# An antibody Fv against a Geomonas PilZ domain

A glutamine in one of the target's loops sits where the antibody's two chains meet, touched by heavy and light chain alike. The target is a PilZ domain-containing protein from Geomonas, and the site spreads from this loop across neighbouring strands.

Target sequence: MRDYINRKSVRYQGQIPVEVKQGMGLTRNFSTSGIYFVTDQPVALDERLEVVMLLDYQHIGQRVRLHCMSDVVRVEPCDELLGVAVAVEGCRFELVMEDVEAPRVDGGPCGHA

Starting antibody: VH: EVQLVESGGGLVQPGGSLRLSCAASGYKSINLQLNWVRQAPGKGLEWVGRIHAGFGFTQYSGKFKGRFTISADTSKNTAYLQMNSLRAEDTAVYYCARPQGPSEENRWVWGQGTLVTVSS VL: DIQMTQSPSSLSASVGDRVTITCRSSQSLKDSFGDNYLEWYQQKPGKAPKLLIYKGNKLESGVPSRFSGSGSGTDFTLTISSLQPEDFATYYCFQHYRSQGTFGQGTKVEIK

In silico complex, binder last:
């Protein structure tokens, strides 16, 4: 019964706000091993990078910060921003006691990914 | 070399409104983060908030949330601070500031400031 | 919001003195890779603040080596090893962790 889970990483499509360096970004897709996001921050290939995904479990009213230790594996232009792919080495879970709001965007910048 | 120039300061009565501008030059875009910081005469620095112009995300100090709104017009390379319901304690020099471009991420560029005086 | 407590509020010192200023945050400013999101600024009257130290302990380009930063996590110190006449100013710590910003209250360094 485990074989279907361990075959390969499942990638999810979704726009989740991220915090990176001194700025922000939006994911396009992600898996347990990787994240692709667009950011306003300078990022270099092979850089080690903490990416914090801001998860909102609305059905239970809980917000979570998922702190992902990662390495940058691809950087590409995205209009005036950067598209960044990272390989995730591990994550740490943090419950949020007070809300931090970010705008909701449909589609977001650079609609490919 | 990035330069930031604040404008729109002046004298306003309590309860009034004022819109400050921060024009950026030296870079082609303000799509990086831009912060507003103020300093009342003889007082310390206060962070007001920031905008991530490429996404439209904003963050505010809890002290100013609800009265102040930060926005940007990337086509004009300009950020704004809309201040409403002004009080005497909002009298300050207002600065805009941002990190340097991609190669110098930890450096900040500061404007010269614009004075807002809230007085009857 | 992260709270920053800076001390002392002011101090008097002579040229040549060693000066220390401290900041304490209400929570750790350190990321998963050990980088501290804390800066030290110098401000003279009528001027915009000038960055001295970033990431808690790294000296900004063009800043004299008599300035140094130390500490990690929640406790940080700015040291001026031999005070010069141009160092009489107000000093601020600033945290910018997790898309938030907070200045310390400031420390005015005055001539004795």
């Amino acid at each position: 019964m485990r074989d279907y889970i361990n075959r390969k990483s499942v990638r999810y499509q979704g726009q989740i706000p991220v915090e990176v360096k001194q700025g922000m970004g939006l994911t396009r897709n992600f898996s347990t091993s990787g994240i692709y996001f667009v950011t306003d921050q300078p990022v270099a290939l092979d850089e080690r990078l903490e990416v914090v995904m801001l998860l909102d479990y609305q059905h239970i009213g809980q917000r979570v910060r998922l702190h992902c230790m990662s390495d940058v594996v691809r950087v590409e232009p995205c209009d005036e921003l950067l598209g960044v792919a990272v390989a995730v080495e591990g994550c740490r879970f943090e419950l949020v006691m007070e809300d931090v709001e970010a705008p909701r965007v449909d589609g977001g910048p650079c609609g490919h990914a | 070399e990035v330069q930031l120039v604040e404008s729109g300061g002046g004298l306003v009565q309590p309860g009034g409104s004022l819109r400050l501008s921060c024009a950026a030059s030296g870079y082609k875009s303000i799509n990086l983060q831009l912060n507003w910081v103020r300093q009342a005469p003889g007082k310390g620095l206060e962070w007001v908030g920031r905008i991530h112009a490429g996404f439209g995300f904003t963050q505010y100090s809890g002290k100013f949330k609800g009265r102040f709104t930060i926005s940007a017009d990337t086509s004009k390379n300009t950020a704004y601070l809309q201040m409403n319901s002004l009080r005497a304690e909002d009298t300050a020099v207002y600065y805009c500031a941002r990190p340097q471009g991609p190669s110098e991420e930890n450096r900040w560029v500061w404007g010269q400031g614009t004075l807002v005086t809230v007085s009857s | 919001d992260i709270q920053m407590t800076q001390s002392p509020s002011s101090l008097s010192a002579s040229v040549g003195d060693r000066v220390t200023i401290t900041c304490r945050s209400s929570q750790s400013l350190k990321d998963s890779f050990g980088d501290n999101y804390l800066e030290w600024y110098q401000q003279k009257p009528g001027k915009a603040p000038k960055l001295l130290i970033y990431k808690g302990n790294k000296l900004e380009s063009g800043v004299p080596s008599r300035f140094s930063g130390s500490g990690s996590g929640t406790d940080f110190t700015l040291t001026i090893s031999s005070l010069q006449p141009e160092d009489f100013a107000t000093y601020y710590c600033f945290q910018h962790y997790r898309s938030q910003g907070t200045f310390g209250q400031g420390t005015k360094v005055e001539i004795k």

Every structure and outcome here is computed; no affinity is measured. H: and L: mark the antibody's heavy and light chains, and unprefixed residues belong to the target. Numbering is sequential along each chain, not by an antibody scheme. Each design is made from the best design so far and compared with it.

## CDR-H2 and the light-chain loops

H:F57, in CDR-H2, lies against M24, L26 and P103. How would you describe the predicted impact of H:F57Y on binding? Negative, most likely, so the starting design stays. The tyrosine keeps M24 but trades L26 and P103 for V100. Its added hydroxyl may be awkward on this nonpolar patch.

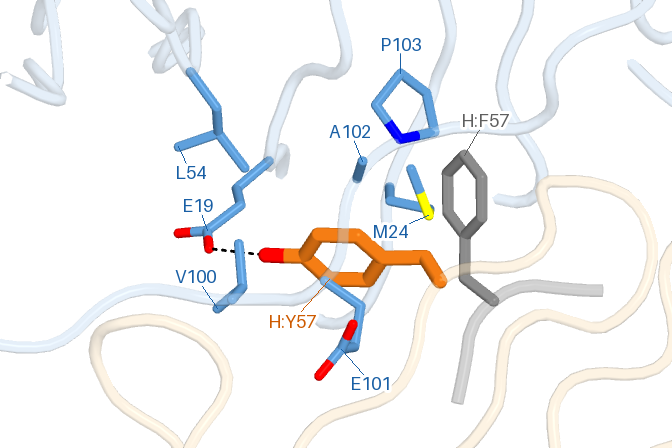
H:F57Y near M24, L54, V100 and P103, with the old side chain gray, the new one orange and target residues blue. In every panel, a dashed line is a polar contact in that particular model; some don't hold up in repeat predictions, and the text doesn't count them.

L:S32, in CDR-L1, hydrogen bonds to E50 through both backbone and side chain, and touches M69. L:R98, in CDR-L3, rests against the like-charged R65. How do L:S32N and L:R98N together look for binding? Very poor: predicted binding deteriorates sharply. The model cannot place this antibody with confidence, so there are no new contacts to read. Asparagine may disturb the fit around E50, but either mutation could be responsible.

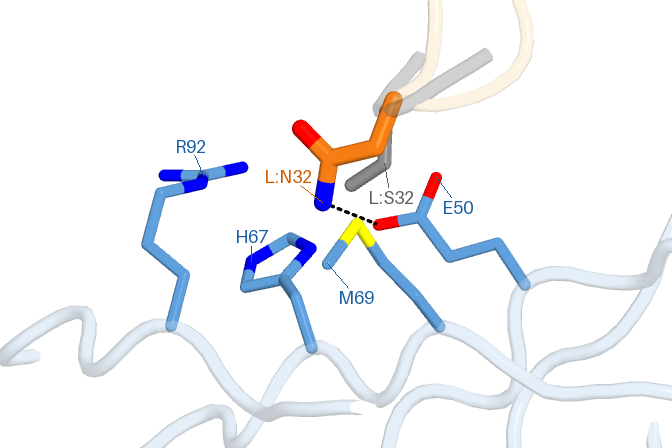
L:S32N with E50, H67, M69 and R92.

L:S99, in CDR-L3, only grazes E19, G23 and M24. Is the L:S99G variant expected to bind the target worse? Yes, much worse. No reliable binding arrangement emerges, and such faint contacts do not explain the loss. The serine may help shape a loop that glycine leaves too flexible.

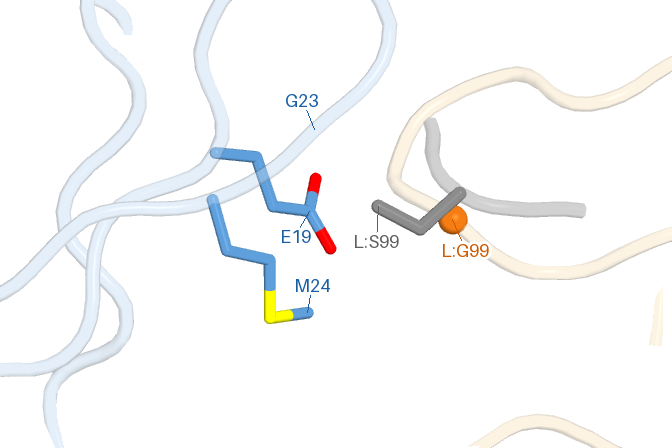
L:S99G beside E19, G23 and M24.

H:N31, in CDR-H1, hydrogen bonds to the E80 backbone and touches L81, while L:F33, in CDR-L1, covers R48, L49, E50 and M69. Is predicted binding lower or higher after H:N31S with L:F33N? Lower. The serine keeps only L81, and the asparagine just brushes K21 and R48. The antibody shifts, gaining some contacts but losing the hydrogen bond from H:Q33 to the Q22 backbone. Both mutations shrink a side chain at the interface, and either may loosen the fit.

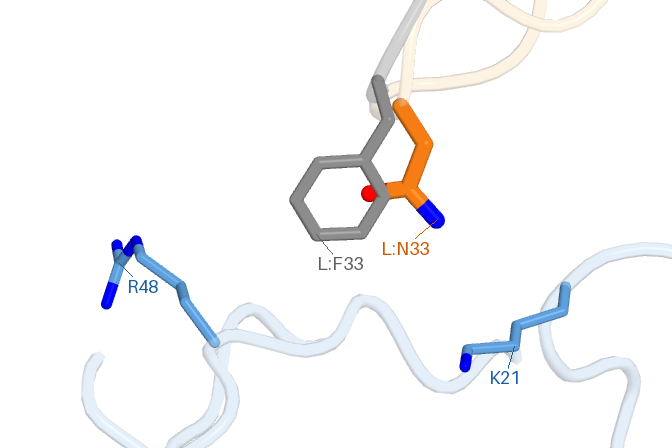
L:F33N near K21 and R48, with the old binder overlaid on the new pose.

Back at L:S99, with its faint contacts to E19, G23 and M24, would L:S99Y be a step backward? Yes, modelled binding worsens greatly, and the antibody's placement becomes uncertain. With both glycine and tyrosine faring badly, this position seems to need a small side chain, perhaps to support the loop without crowding it.

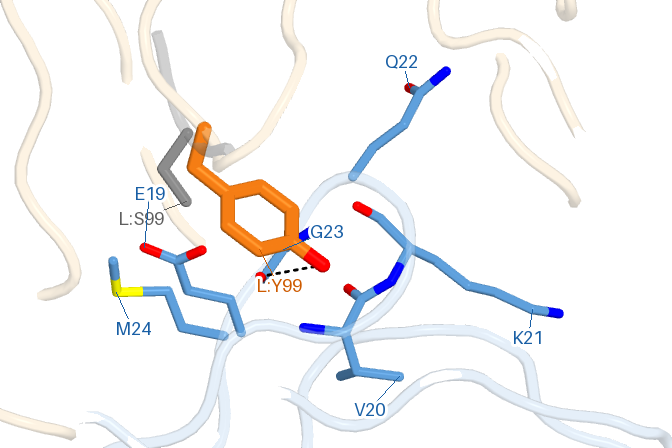
L:S99Y beside the target stretch from E19 to M24.

L:F33 lies over R48, L49, E50 and M69, and L:R98 touches R65. Does L:F33R with L:R98T sacrifice predicted binding strength? Yes, a great deal, and no dependable complex results. An arginine at L:33 might be repelled by R48. However, both poor pairs that alter L:R98 remove its arginine, so that loss may also matter. The starting design remains the best design so far.

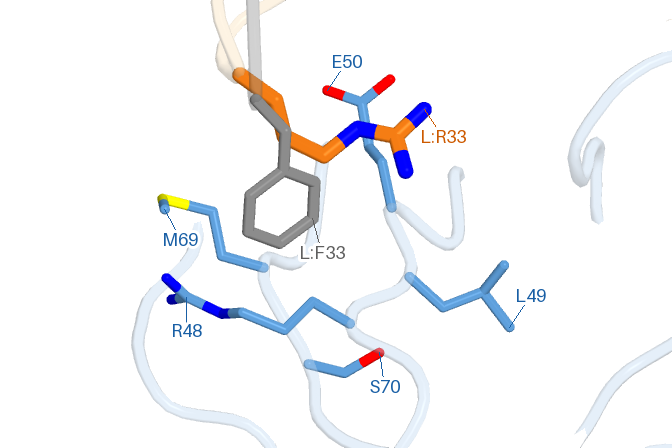
L:F33R near R48, L49, E50 and M69, with the variant overlaid on the earlier design's pose.

## Around K21 and Q22

H:E105, in CDR-H3, hardly reaches K21 and Q22, while L:Y37, in CDR-L1, leans on K21. What is the predicted impact of H:E105T with L:Y37W? Positive, most likely, and both mutations are carried forward. The threonine settles against P42, which H:P102 releases, and the tryptophan spans K21 and Q22. New hydrogen bonds join L:E39 to Q22 and L:Y97 to E50. The broader ring plausibly covers this loop better, though the two mutations cannot be credited separately.

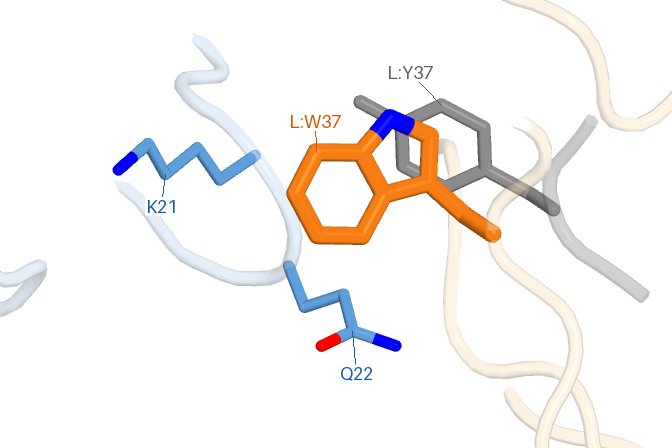
L:Y37W against K21 and Q22.

H:H52, in CDR-H2, sits on G23 and M24 and hydrogen bonds to D40. L:E39 now hydrogen bonds to Q22. How does H:H52Y with L:E39D look for binding? Poor: predicted binding falls steeply, and the pair is dropped. The model finds no convincing placement. Tyrosine may be too long for the histidine's space, or aspartate too short to reach Q22.

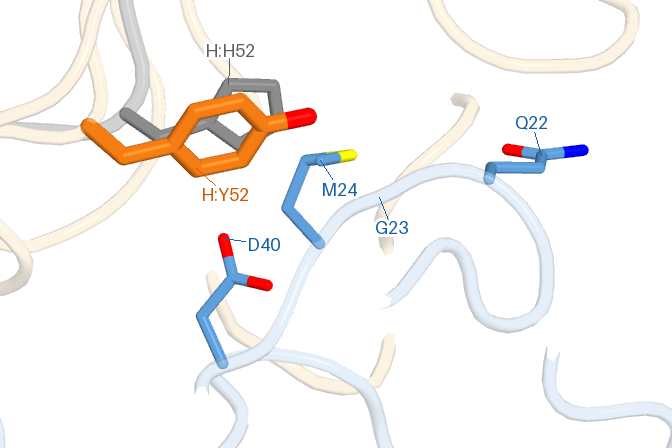
H:H52Y with Q22, G23, M24 and D40.

## CDR-L1 and its neighbours

L:F33 still covers R48, L49, E50 and M69. Is a variant with L:F33N alone expected to bind worse? Yes, worse, so the phenylalanine stays. The asparagine makes no lasting contact and the antibody shifts. H:P102 and H:T105 find new hydrogen bonds, but those from H:Q33 to Q22 and from H:H52 to D40 disappear. Removing the ring with nothing to replace its packing probably leaves this edge unsupported.

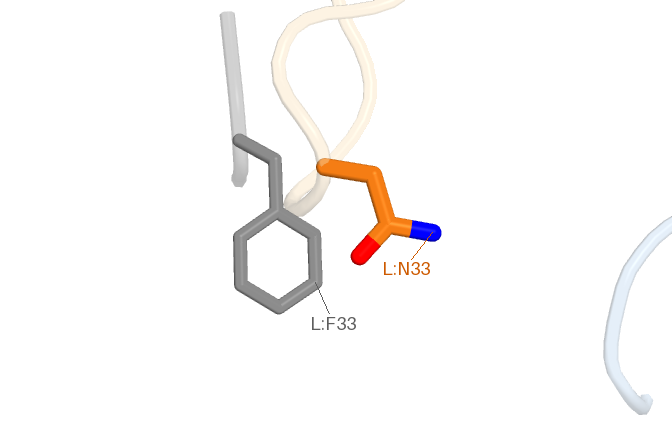
L:F33N, with the old binder overlaid on the new pose and no target residue close enough to draw.

L:S32 hydrogen bonds to E50 and touches M69. Is predicted binding lower or higher after L:S32Y? Far lower, and the mutation is discarded. Without a trustworthy structure the cause is a guess, but a long, rigid ring may not fit here beside L:F33.

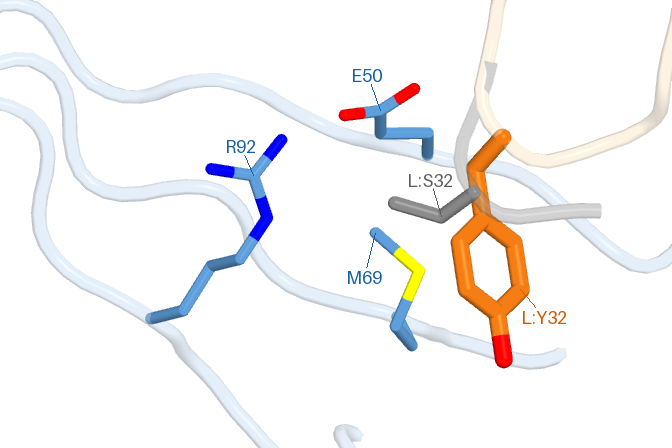
L:S32Y with E50, M69 and R92.

H:N31 now simply rests on E80, and L:S32 retains its E50 and M69 contacts. Would H:N31R with L:S32G be a step backward? No, the prediction is more like standing still, and neither mutation is kept. The arginine touches P109 instead of E80. Glycine preserves the backbone hydrogen bond to E50, although L:Y97 loses its own bond to that residue. The serine hydroxyl therefore seems dispensable, unless the arginine offsets its loss.

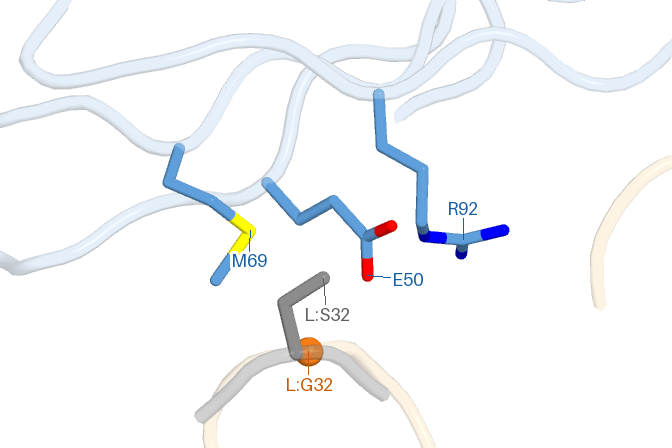
L:S32G with E50, M69 and R92.

L:H96, in CDR-L3, touches Q22 and hydrogen bonds to it. Does L:H96L sacrifice binding strength? No, predicted strength improves, and the leucine joins the best design so far. It only skims K21 and Q22, but H:R50 gains a hydrogen bond to the Q22 backbone. L:R98 also moves away from the like-charged R92, while H:F55 loses touch with D40. The benefit is probably indirect, with leucine letting its neighbours settle better around Q22.

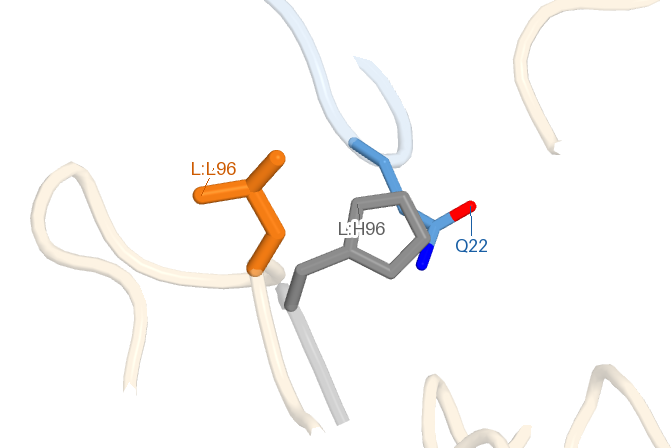
L:H96L beside Q22.

L:S32 holds E50 by hydrogen bonds and touches M69, next to the L:F33 ring on R48, L49, E50 and M69. How would you describe the predicted impact of L:S32L with L:F33N? Positive, most likely, and both are carried forward. The antibody shifts, and leucine takes over the patch that phenylalanine covered. The asparagine hydrogen bonds to E47 and the R48 backbone. H:R50 and H:F55 gain packing on M24, while H:H52 trades its D40 hydrogen bond for simple contact.

L:F33N alone is unfavourable in an earlier background, so the leucine probably supplies the missing nonpolar cover and frees the asparagine for polar partners. L:S32L is never tested alone, and L:H96L is now present too, so the credit stays with the combination.

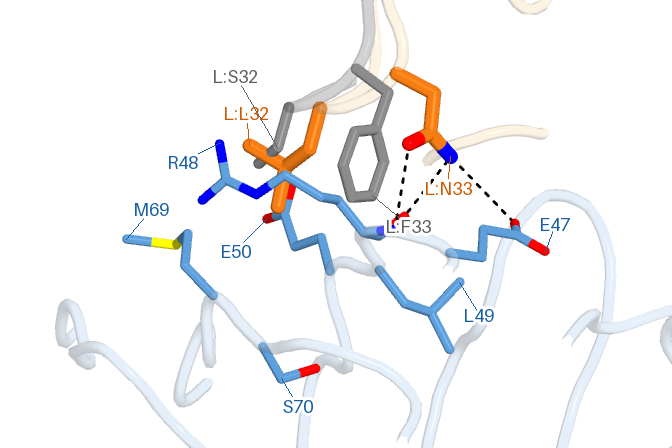
L:S32L and L:F33N with E47, R48, L49, E50 and M69, the old binder overlaid on the new pose.

## The CDR3 loops and CDR-H2

H:G101, in CDR-H3, has no consistent contact with the target. How does H:G101S look for binding? Unremarkable, with predicted binding about unchanged, so it is not kept. The serine finds no partner either, and H:T105 slips off Q41. There appears to be room for a small side chain but nothing for it to grip.

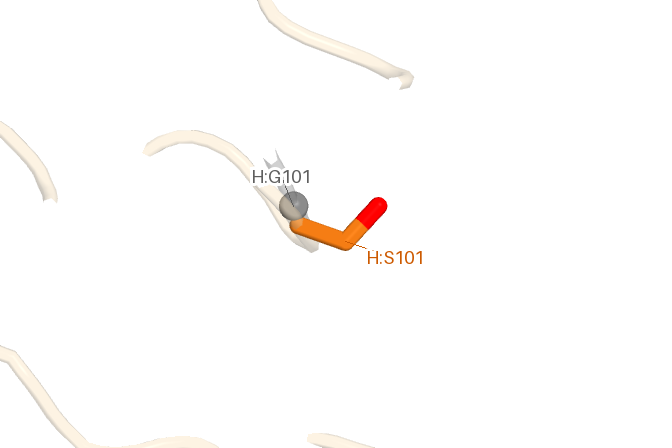
H:G101S, with no target residue close enough to draw.

Next to that glycine, which still touches nothing, H:P102 grazes D40 and E80. Is a variant with H:G101S and H:P102L expected to bind worse? No, about equally, and the best design so far stands. The leucine packs against D40, E80 and L81, and H:G56 gains a backbone hydrogen bond to R104, while H:T105 again loses Q41. Since H:G101S alone is neutral, the leucine seems to add little, perhaps because two of its neighbours are acidic.

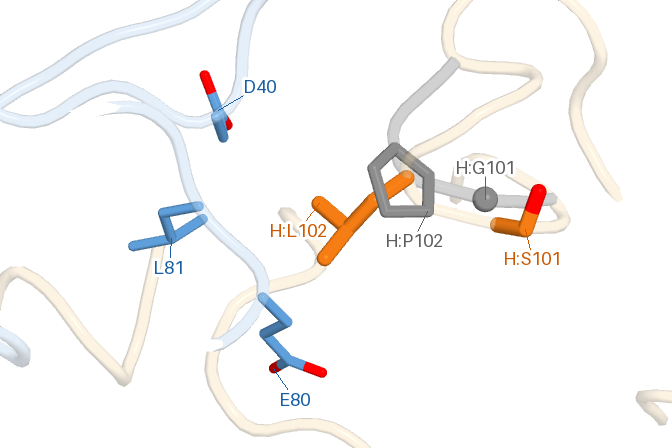
H:P102L and H:G101S near D40, E80 and L81.

H:F57 now rests on P17, M24 and L54, while L:G101, in CDR-L3, makes no stable target contact. Is predicted binding lower or higher after H:F57Y with L:G101L? Much lower, so both are dropped. The tyrosine keeps those contacts and adds P103, and the leucine stays clear of the target. The antibody shifts, losing hydrogen bonds from H:N31 to E80 and from H:Q33 to Q22. H:F57Y is also unfavourable in the starting design, but leucine may add to the damage by distorting CDR-L3.

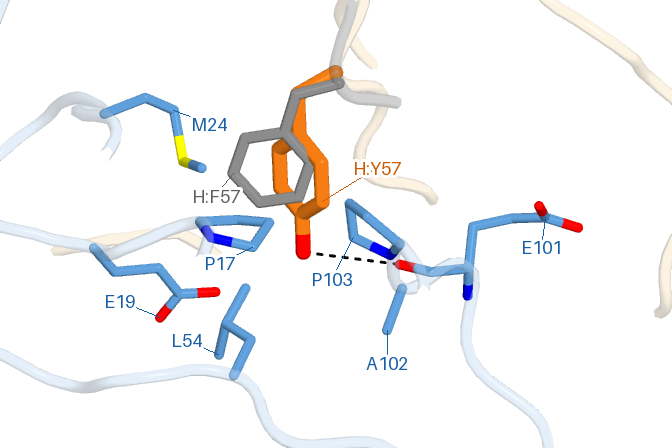
H:F57Y near P17, M24, L54 and P103.

## The whole interface

The best design overall carries H:E105T, L:S32L, L:F33N, L:Y37W and L:H96L. Its interface is modelled with confidence, and it is predicted to bind far better than the starting antibody.

Final antibody: VH: EVQLVESGGGLVQPGGSLRLSCAASGYKSINLQLNWVRQAPGKGLEWVGRIHAGFGFTQYSGKFKGRFTISADTSKNTAYLQMNSLRAEDTAVYYCARPQGPSETNRWVWGQGTLVTVSS VL: DIQMTQSPSSLSASVGDRVTITCRSSQSLKDLNGDNWLEWYQQKPGKAPKLLIYKGNKLESGVPSRFSGSGSGTDFTLTISSLQPEDFATYYCFQLYRSQGTFGQGTKVEIK

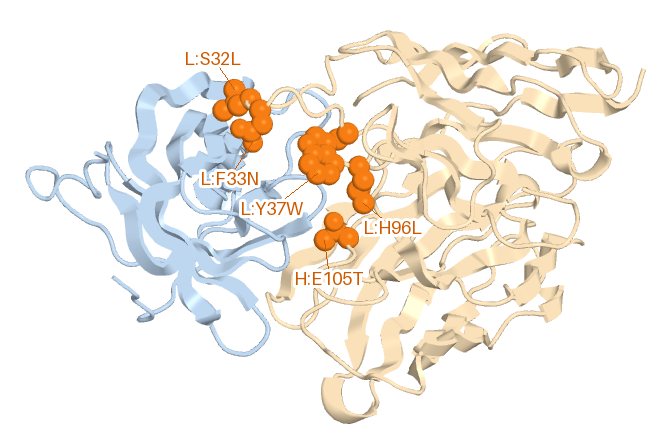
The final complex, with the target pale blue, the binder pale orange and side chains that differ from the start shown as orange spheres.

The predictions favor a binder that surrounds Q22. H:Q33 and H:R50 hydrogen bond to its backbone, L:E39 adds another hydrogen bond, and the broad ring of L:W37 covers it along with K21. Nearby, leucine suits L:96 better than histidine, and H:T105 rests on Q41 and P42.

On the heavy-chain side, the predictions favor nonpolar rings. H:F55 covers M24 to L26, V38, T39 and L81, and H:F57 covers P17, M24 and L54. On the light-chain side, they favor a nonpolar side chain over R48 to E50 and M69, best supplied here by L:L32, with L:N33 bonding to E47 and the R48 backbone. E50 takes a hydrogen bond from L:Y97 and a salt bridge from L:R98, even though that arginine ends up near R92. Small, polar L:S99 reaches R65.

The predictions argue against tyrosine at H:57 or L:32, glycine or tyrosine at L:99, and removing the L:F33 ring without replacing its packing. Changes at L:R98, H:H52, L:E39 and L:G101 deserve caution, though they are tested only in pairs. Extra bulk at H:101 and H:102 brings no predicted gain.